Researcher: The target is large ribosomal subunit protein bL21. Where does the nanobody sit on it?

Modeller: Across several beta strands and nearby loops. The structures and binding outcomes here are all computed, and none comes from an assay.

Researcher: The target sequence is: MYAIIKTGGKQYKVAEGDSVFVEKLDAAEGSEVTFDEVILVANGDDVKVGTPLVDGAKVTAKVEKQGKEKKVVTFKYKPKKHSHSKYGHRQPYTKVTVEKIEA

The starting nanobody is: QVQLQESGGGLVQAGGSLRLSCAASGSISDDVLMGWYRQAPGKQRELVAHSFKGYVPNYADSVKGRFTISRDNAKNTVYLQMNSLKPEDTAVYYCNALDFGSHELLDDYWGQGTQVTVSS

Predicted starting complex, target first:
């Protein structure tokens, strides 16, 4: 079972138990967030497609981390005082763990 | 990089018909939600129709029974057959493709739009 959610102007494919890196949310670490802009929910061959949103669908997730790194950041093990001038290209993100997809 | 190209827009009399086409160039997966949106002057962009695989398409209430979305997967092309056109259907029509085949962050592609003008 997976859903397509829209948040922060971007769309994500999510399943229960997934860790997902989304556009930064204004939420505290450890808090729960609800994504109610659900475009599609697929459960095997049972697919609900929104018009534009799937009515009554929502995705609940726990905020794990507010961060500034994306996967494109190389393993920069140089001290911050060494790397901050040229290689500090960091993008704000929120790491969430998907707890529940309700459809 | 996928590019979407709409065609088939134009000026038509009320009660008339148009067929819009949207051809996708580039690599698109089988897990793609394709559809049509429209934006009238001074209004927000709104969904017209979505198509996903062989499932029953979804339509905005304002176009149900008049518009039909179809898809030719071999040509990566989606069509919008617009019948019984009304002046209220006047808008720029945008093709959209949301490809969720292999990425957590999805690729959301938009065409440049094609003008549809329905004269009374």
């Amino acid at each position: 079972m997976y859903a397509i959610i829209k948040t922060g102007g971007k769309q994500y494919k999510v399943a229960e138990g997934d860790s997902v890196f989304v556009e930064k949310l204004d939420a505290a670490e450890g808090s729960e967030v609800t994504f109610d802009e659900v475009i599609l929910v697929a459960n095997g061959d049972d697919v609900k497609v929104g018009t534009p949103l799937v009515d009554g669908a929502k995705v609940t997730a726990k905020v794990e981390k507010q961060g500034k790194e994306k996967k494109v950041v190389t393993f920069k093990y140089k001290p911050k005082k060494h790397s901050h001038s040229k290689y500090g290209h960091r993008q704000p993100y929120t790491k969430v763990t998907v707890e529940k997809i309700e459809a | 990089q996928v590019q979407l190209q709409e065609s088939g827009g134009g000026l038509v009399q009320a009660g008339g018909s148009l067929r819009l086409s949207c051809a996708a160039s580039g690599s698109i997966s089988d897990d793609v939600l394709m559809g049509w949106y429209r934006q009238a002057p001074g209004k927000q962009r709104e969904l017209v129709a979505h198509s996903f695989k062989g499932y029953v398409p979804n339509y905005a209430d304002s176009v149900k029974g008049r518009f039909t979305i179809s898809r030719d997967n071999a040509k990566n092309t989606v069509y919008l057959q617009m019948n019984s056109l009304k002046p209220e259907d006047t808008a720029v029509y945008y093709c959209n493709a949301l490809d969720f085949g292999s990425h957590e962050l999805l690729d959301d592609y938009w065409g440049q739009g094609t003008q549809v003008t329905v004269s009374s």

Numbering runs sequentially along each chain, without an antibody scheme. In the binder's CDR2, Phe52 rests against target Leu40 and Val47. Is binding better or worse with phenylalanine 52 to alanine?

Modeller: Predicted to be worse, with no reliable placement of the mutant. A methyl group probably cannot cover that hydrophobic patch as the ring does.

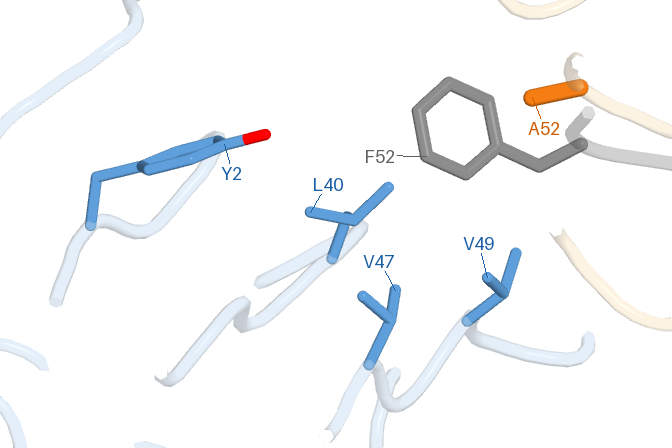
Phenylalanine 52 to alanine near target Leu40 and Val47, with the old side chain gray, the new orange and the target blue. Dashes in these pictures mark polar contacts in a single prediction; the discussion ignores those that don't recur across predictions.

Researcher: Nearby, binder Tyr55 contacts target Val47. Does tyrosine 55 to aspartate strengthen, weaken or preserve binding?

Modeller: Weakens it, by this estimate. The pose is uncertain, but a carboxylate is likely a poor partner for valine.

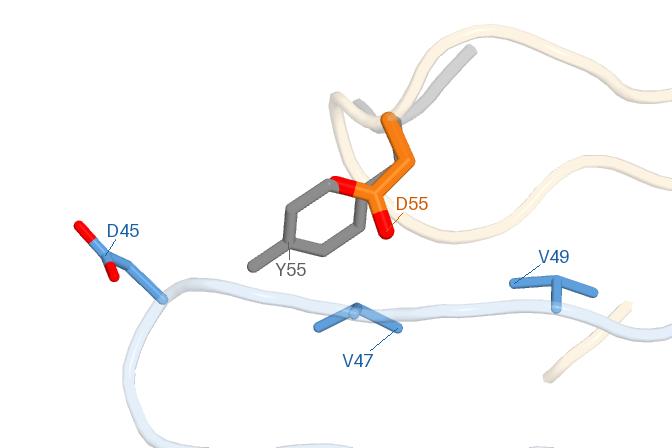
Tyrosine 55 to aspartate, with target Asp45, Val47 and Val49.

Researcher: In CDR3, Phe100 lies against target Tyr2, Ile4 and Lys13. Would phenylalanine 100 to tyrosine be worth keeping?

Modeller: No, predicted binding declines, and no clear pose emerges. The added hydroxyl may be costly to bury.

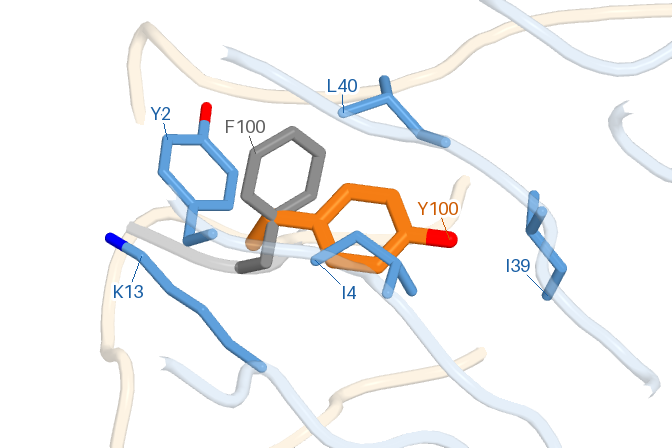
Phenylalanine 100 to tyrosine, overlaid on the earlier pose, with target Tyr2, Ile4 and Lys13.

Researcher: CDR1's Leu33 grazes target Ile39 and Val49. Any penalty from leucine 33 to glutamine?

Modeller: Yes, a predicted penalty. The mutant's placement is unresolved, though an amide plausibly suits those greasy neighbours less well.

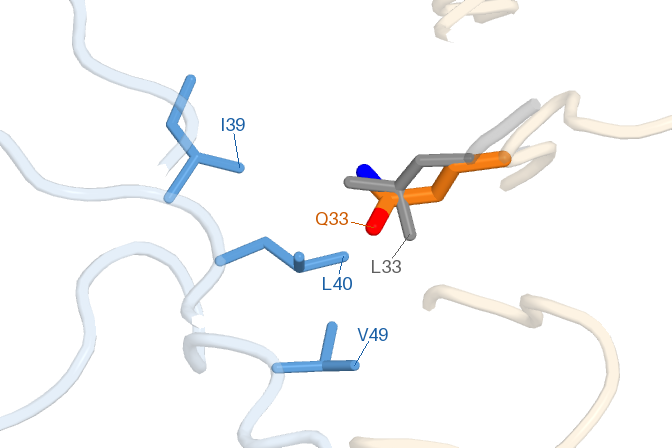
Leucine 33 to glutamine, overlaid on the earlier pose, with target Ile39 and Val49.

Researcher: CDR3's Leu98 meets target Gln11. Would leucine 98 to phenylalanine bind better or worse?

Modeller: Worse, in the prediction, and without a dependable pose. The rigid ring may need more room than is available.

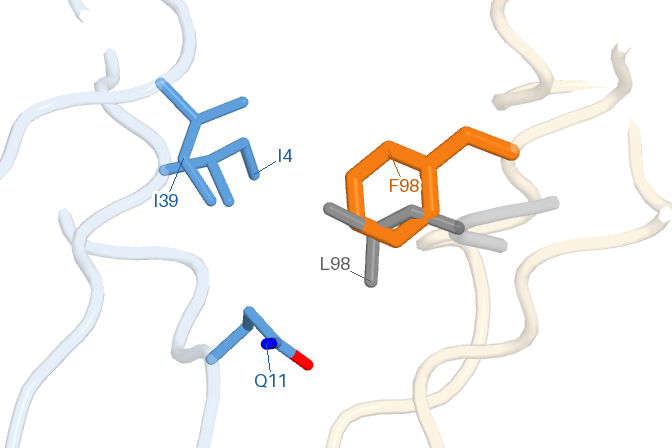
Leucine 98 to phenylalanine, with target Ile4, Gln11 and Ile39.

Researcher: In CDR2, His50 contacts target Val49 and hydrogen-bonds to the Gly50 backbone, while binder Tyr59 brushes target Thr51. What happens with histidine 50 to tyrosine plus tyrosine 59 to serine?

Modeller: Computed binding decreases, and the arrangement is uncertain. Crowding at position 50 is possible, but either edit could be responsible.

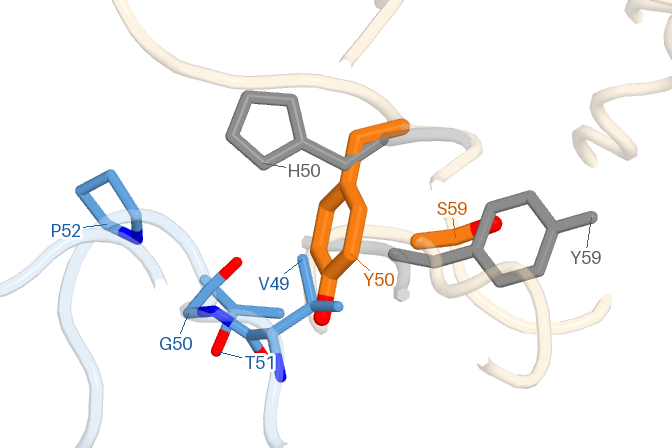
Histidine 50 to tyrosine and tyrosine 59 to serine, overlaid on the earlier pose, with target Val49 through Pro52.

Researcher: CDR3's Leu105 leans on target Lys10 and Tyr12, and binder Phe100 on target Tyr2, Ile4 and Lys13. Is phenylalanine 100 to tryptophan with leucine 105 to phenylalanine better or worse?

Modeller: Predicted to be worse, with no trustworthy pose. Both edits add bulk, which may spoil the fit, but their effects cannot be separated. The starting nanobody remains the best design so far.

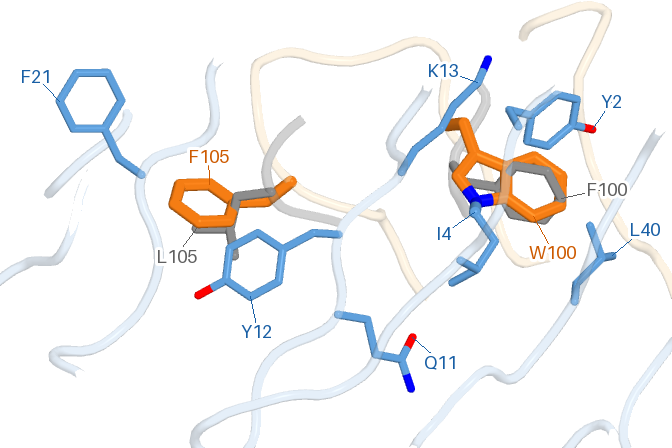
Phenylalanine 100 to tryptophan and leucine 105 to phenylalanine, with target Tyr2, Ile4, Tyr12 and Lys13.

Researcher: CDR3's Glu104 only skims target Gln11 and Tyr12. What is your estimate for glutamate 104 to tyrosine?

Modeller: Predicted binding strengthens, so the edit is carried forward. Tyr104 settles against target Tyr12 and Val20, pairs backbone to backbone with Lys13, and hydrogen-bonds to the Phe21 backbone. The ring probably covers surface that glutamate leaves exposed, helping seat the loop along the target strand.

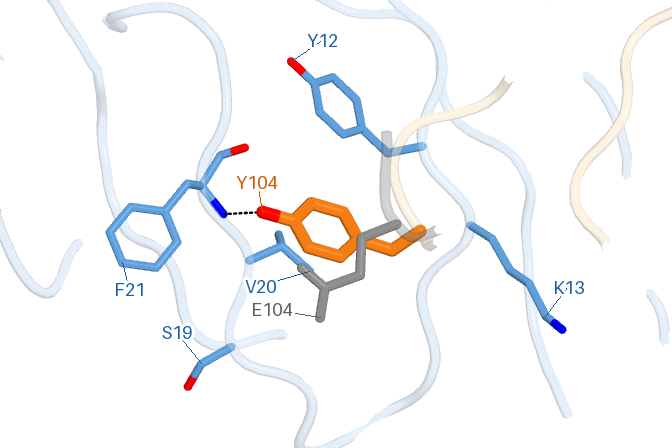
Glutamate 104 to tyrosine, with target Tyr12, Lys13, Val20 and Phe21.

Researcher: CDR3's Leu106 touches target Ile4, Gln11, Tyr12 and Lys13, and shares a backbone hydrogen bond with Gln11. CDR1's Val32 has no lasting contact. Would valine 32 to threonine with leucine 106 to alanine be worth keeping?

Modeller: Yes, modelled binding improves, and both stay. Ala106 contacts only target Gln11 and retains the backbone bond, while binder Thr32 still has no stable partner. A smaller side chain might ease the backbone pairing, but the contacts don't explain the gain, and neither edit can be credited alone.

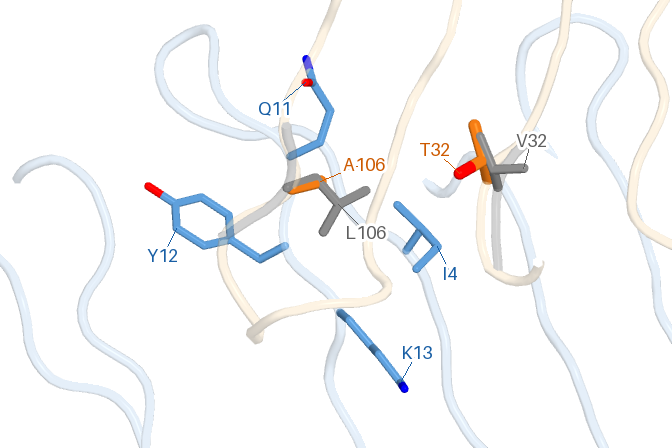
Leucine 106 to alanine and valine 32 to threonine, with target Ile4 and Gln11 through Lys13.

Researcher: CDR3's Gly101 makes no consistent target contact. Any penalty from glycine 101 to arginine?

Modeller: Yes, a large one is predicted. Arginine finds no regular partner either, though binder Tyr55 gains a hydrogen bond to the target's Gly44 backbone. That doesn't account for the loss; perhaps the loop needs glycine's backbone freedom.

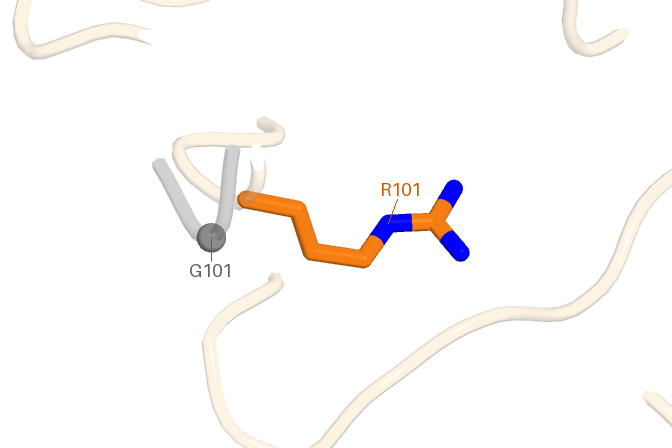
Glycine 101 to arginine, with no target residue close enough to draw.

Researcher: Binder Phe100 still meets target Tyr2, Ile4 and Lys13. How does phenylalanine 100 to serine compare with the best design so far?

Modeller: Far worse, by prediction, with no settled pose. Serine is small and polar, and since tyrosine also loses, this patch seems to prefer a wholly nonpolar ring.

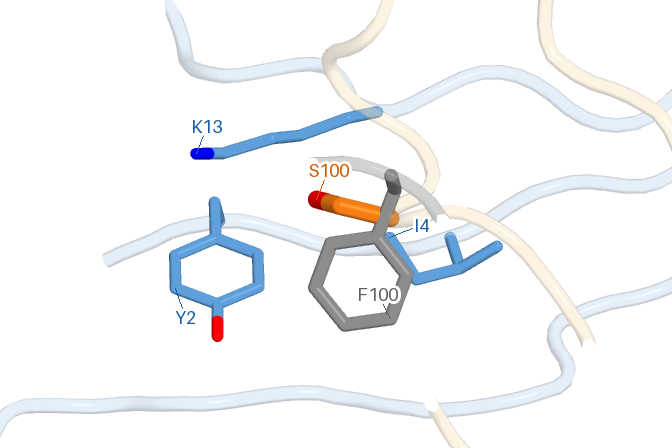
Phenylalanine 100 to serine, overlaid on the earlier pose, with target Tyr2, Ile4 and Lys13.

Researcher: What happens with leucine 98 to tyrosine, where the binder touches target Gln11?

Modeller: Expected binding drops sharply, and the mutant cannot be placed reliably. As with phenylalanine, an aromatic ring may be too bulky here.

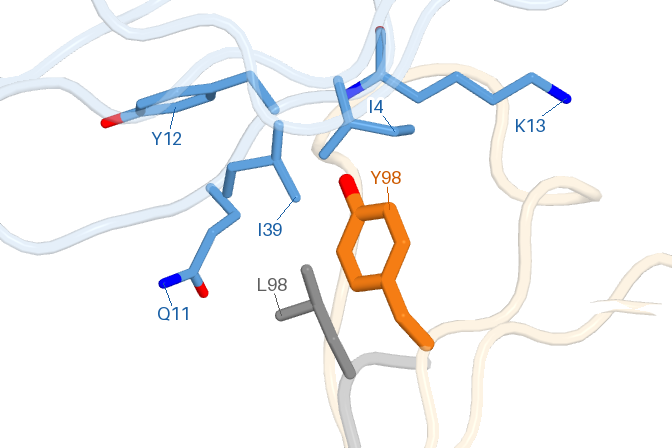
Leucine 98 to tyrosine, with target Ile4, Gln11 and Ile39.

Researcher: Binder His50 still contacts target Val49 and bonds to the Gly50 backbone. Does histidine 50 to threonine leave binding better or worse?

Modeller: Better, as predicted here, and it joins the best design so far. Thr50 loses the hydrogen bond and only brushes those residues, so the contacts offer no direct explanation. A compact side chain may accommodate the target loop more comfortably.

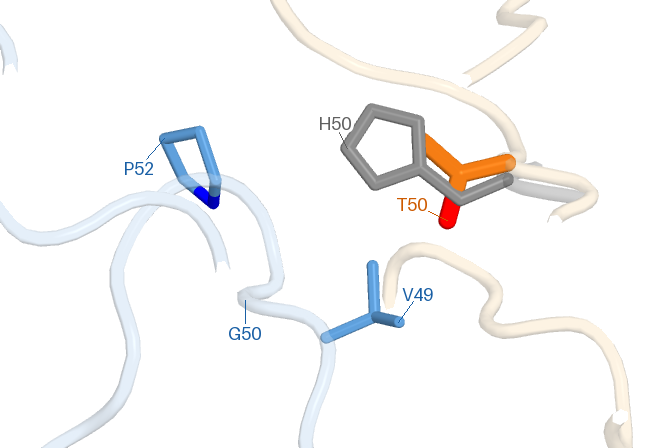
Histidine 50 to threonine, with target Val49, Gly50 and Pro52.

Researcher: Binder Leu105 sits against target Lys10 and Tyr12. Does leucine 105 to glutamine strengthen, weaken or preserve binding?

Modeller: Weakens it greatly, by this estimate. Glutamine keeps target Tyr12 but loses Lys10. Leucine probably makes a better nonpolar partner for the ring and the lysine's hydrocarbon stem.

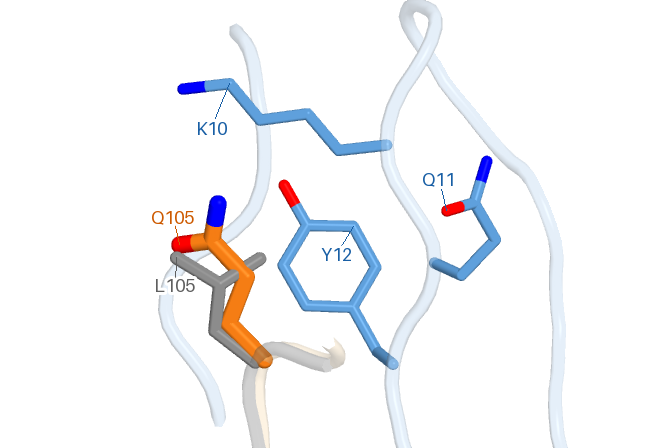
Leucine 105 to glutamine, with target Lys10, Gln11 and Tyr12.

Researcher: Binder Tyr55 still rests on target Val47. Would tyrosine 55 to aspartate be worth adopting in this newer background?

Modeller: No, predicted binding declines again. Aspartate reaches Val47 but offers less hydrophobic surface, and target Asp45 might repel it.

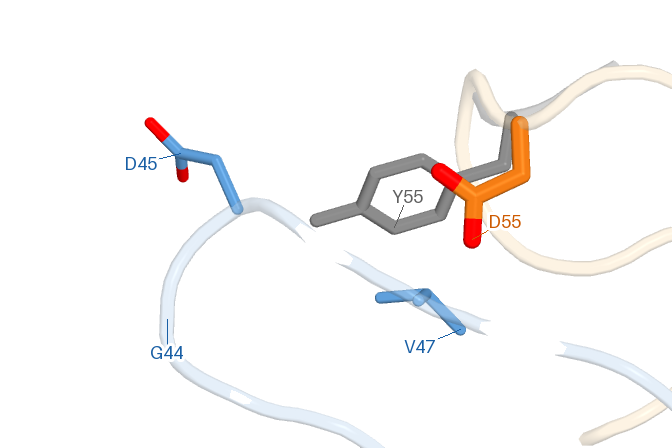
Tyrosine 55 to aspartate, with target Gly44, Asp45 and Val47.

Researcher: CDR2's Asn58 hydrogen-bonds to the target's Val49 backbone and touches Thr51. Any penalty from asparagine 58 to glycine together with leucine 105 to glutamine, beside target Lys10 and Tyr12?

Modeller: Yes, a heavy predicted penalty. Gly58 loses the bond and merely grazes target Val47 and Val49, while binder Gln105 keeps both neighbours. The binder shifts, moving its framework Leu47 from target Thr51 and Pro52 onto Val49. The lost bond may matter, but the glutamine edit is very damaging by itself.

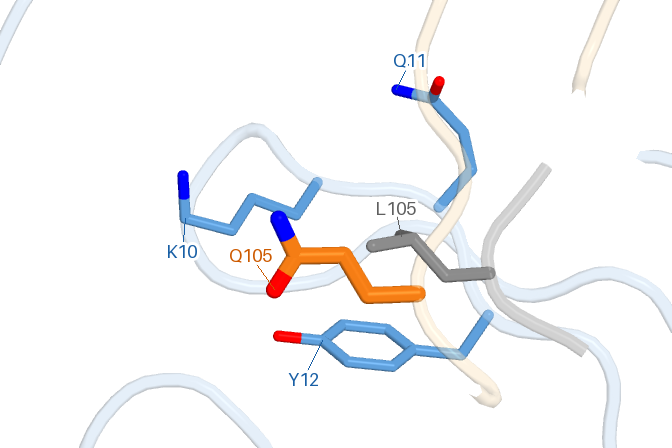
Leucine 105 to glutamine in the double mutant, with target Lys10, Gln11 and Tyr12.

Researcher: CDR3's Asp108 lightly touches target Gln11. Would aspartate 108 to glutamate bind better or worse?

Modeller: Worse than the best design so far, as modelled. The local contact stays marginal. Elsewhere, binder Asp31 gains a salt bridge to target Lys13, but binder Leu33, Phe52 and Phe100 lose target Val49, Val47 and Tyr2, respectively. The longer side chain may disturb that packing indirectly.

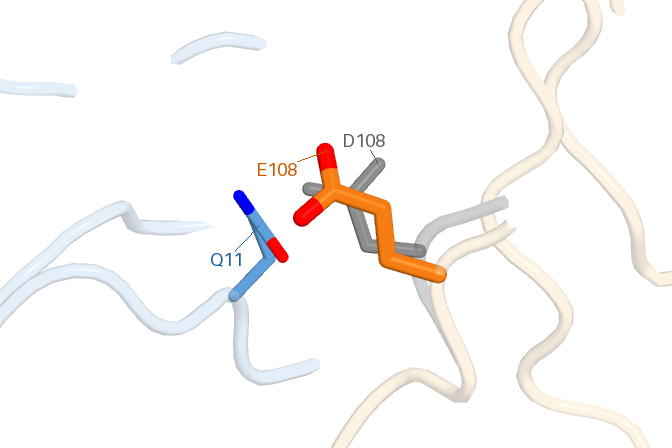
Aspartate 108 to glutamate, with target Gln11.

Researcher: What happens with leucine 105 to tyrosine, at the contact with target Lys10 and Tyr12?

Modeller: Computed binding falls steeply. Tyrosine keeps both partners, but the pose moves: binder Leu33 leaves target Val49, and binder Leu47 leaves target Thr51 and Pro52. Fitting the ring probably displaces the wider interface.

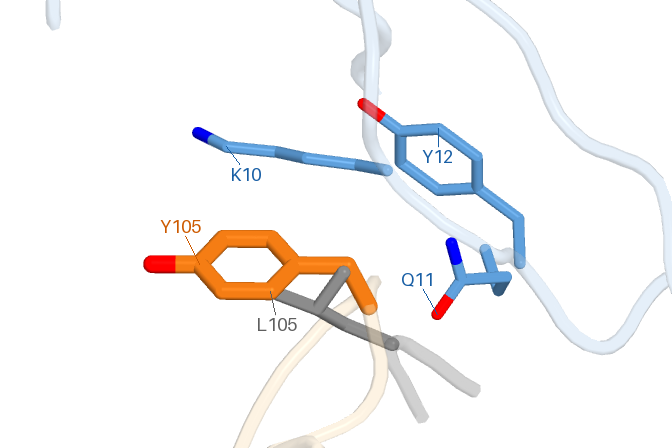
Leucine 105 to tyrosine, with target Lys10, Gln11 and Tyr12.

Researcher: Which design is best overall?

Modeller: The one combining valine 32 to threonine, histidine 50 to threonine, glutamate 104 to tyrosine and leucine 106 to alanine. It is predicted to bind far better than the start, with a confidently modelled interface.

Its sequence is: QVQLQESGGGLVQAGGSLRLSCAASGSISDDTLMGWYRQAPGKQRELVATSFKGYVPNYADSVKGRFTISRDNAKNTVYLQMNSLKPEDTAVYYCNALDFGSHYLADDYWGQGTQVTVSS

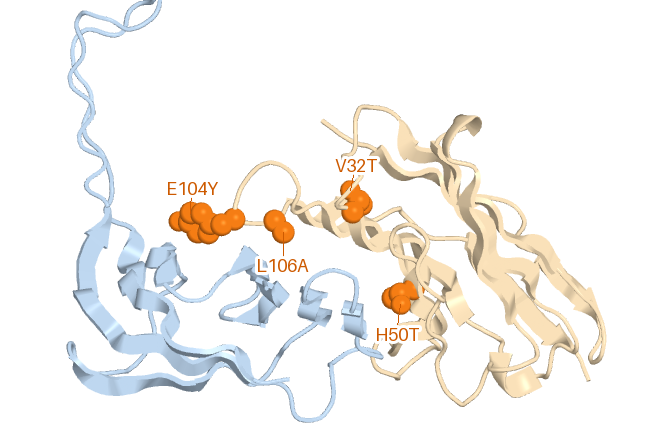
The final complex, target pale blue and binder pale orange, with changed side chains as orange spheres.

Researcher: What does this target want from a binder?

Modeller: The predictions favor a CDR3 that pairs with the backbone of target Gln11 and Lys13, using binder positions 106 and 104. Around that pairing, they favor tyrosine at 104, a nonpolar phenyl ring at 100, and leucines at 98 and 105. Alanine suffices at 106, at least alongside Thr32.

On the target's other patch, from Leu40 to Pro52, they favor hydrophobic cover from binder Leu33, Phe52 and Tyr55, with a compact threonine at 50. Binder Leu47 adds packing and Asn58 a hydrogen bond, though their separate value is untested.

They disfavor aromatic rings at binder positions 98 and 105, added polarity at 33, 100 and 105, alanine at 52, aspartate at 55, arginine in place of Gly101, and lengthening Asp108.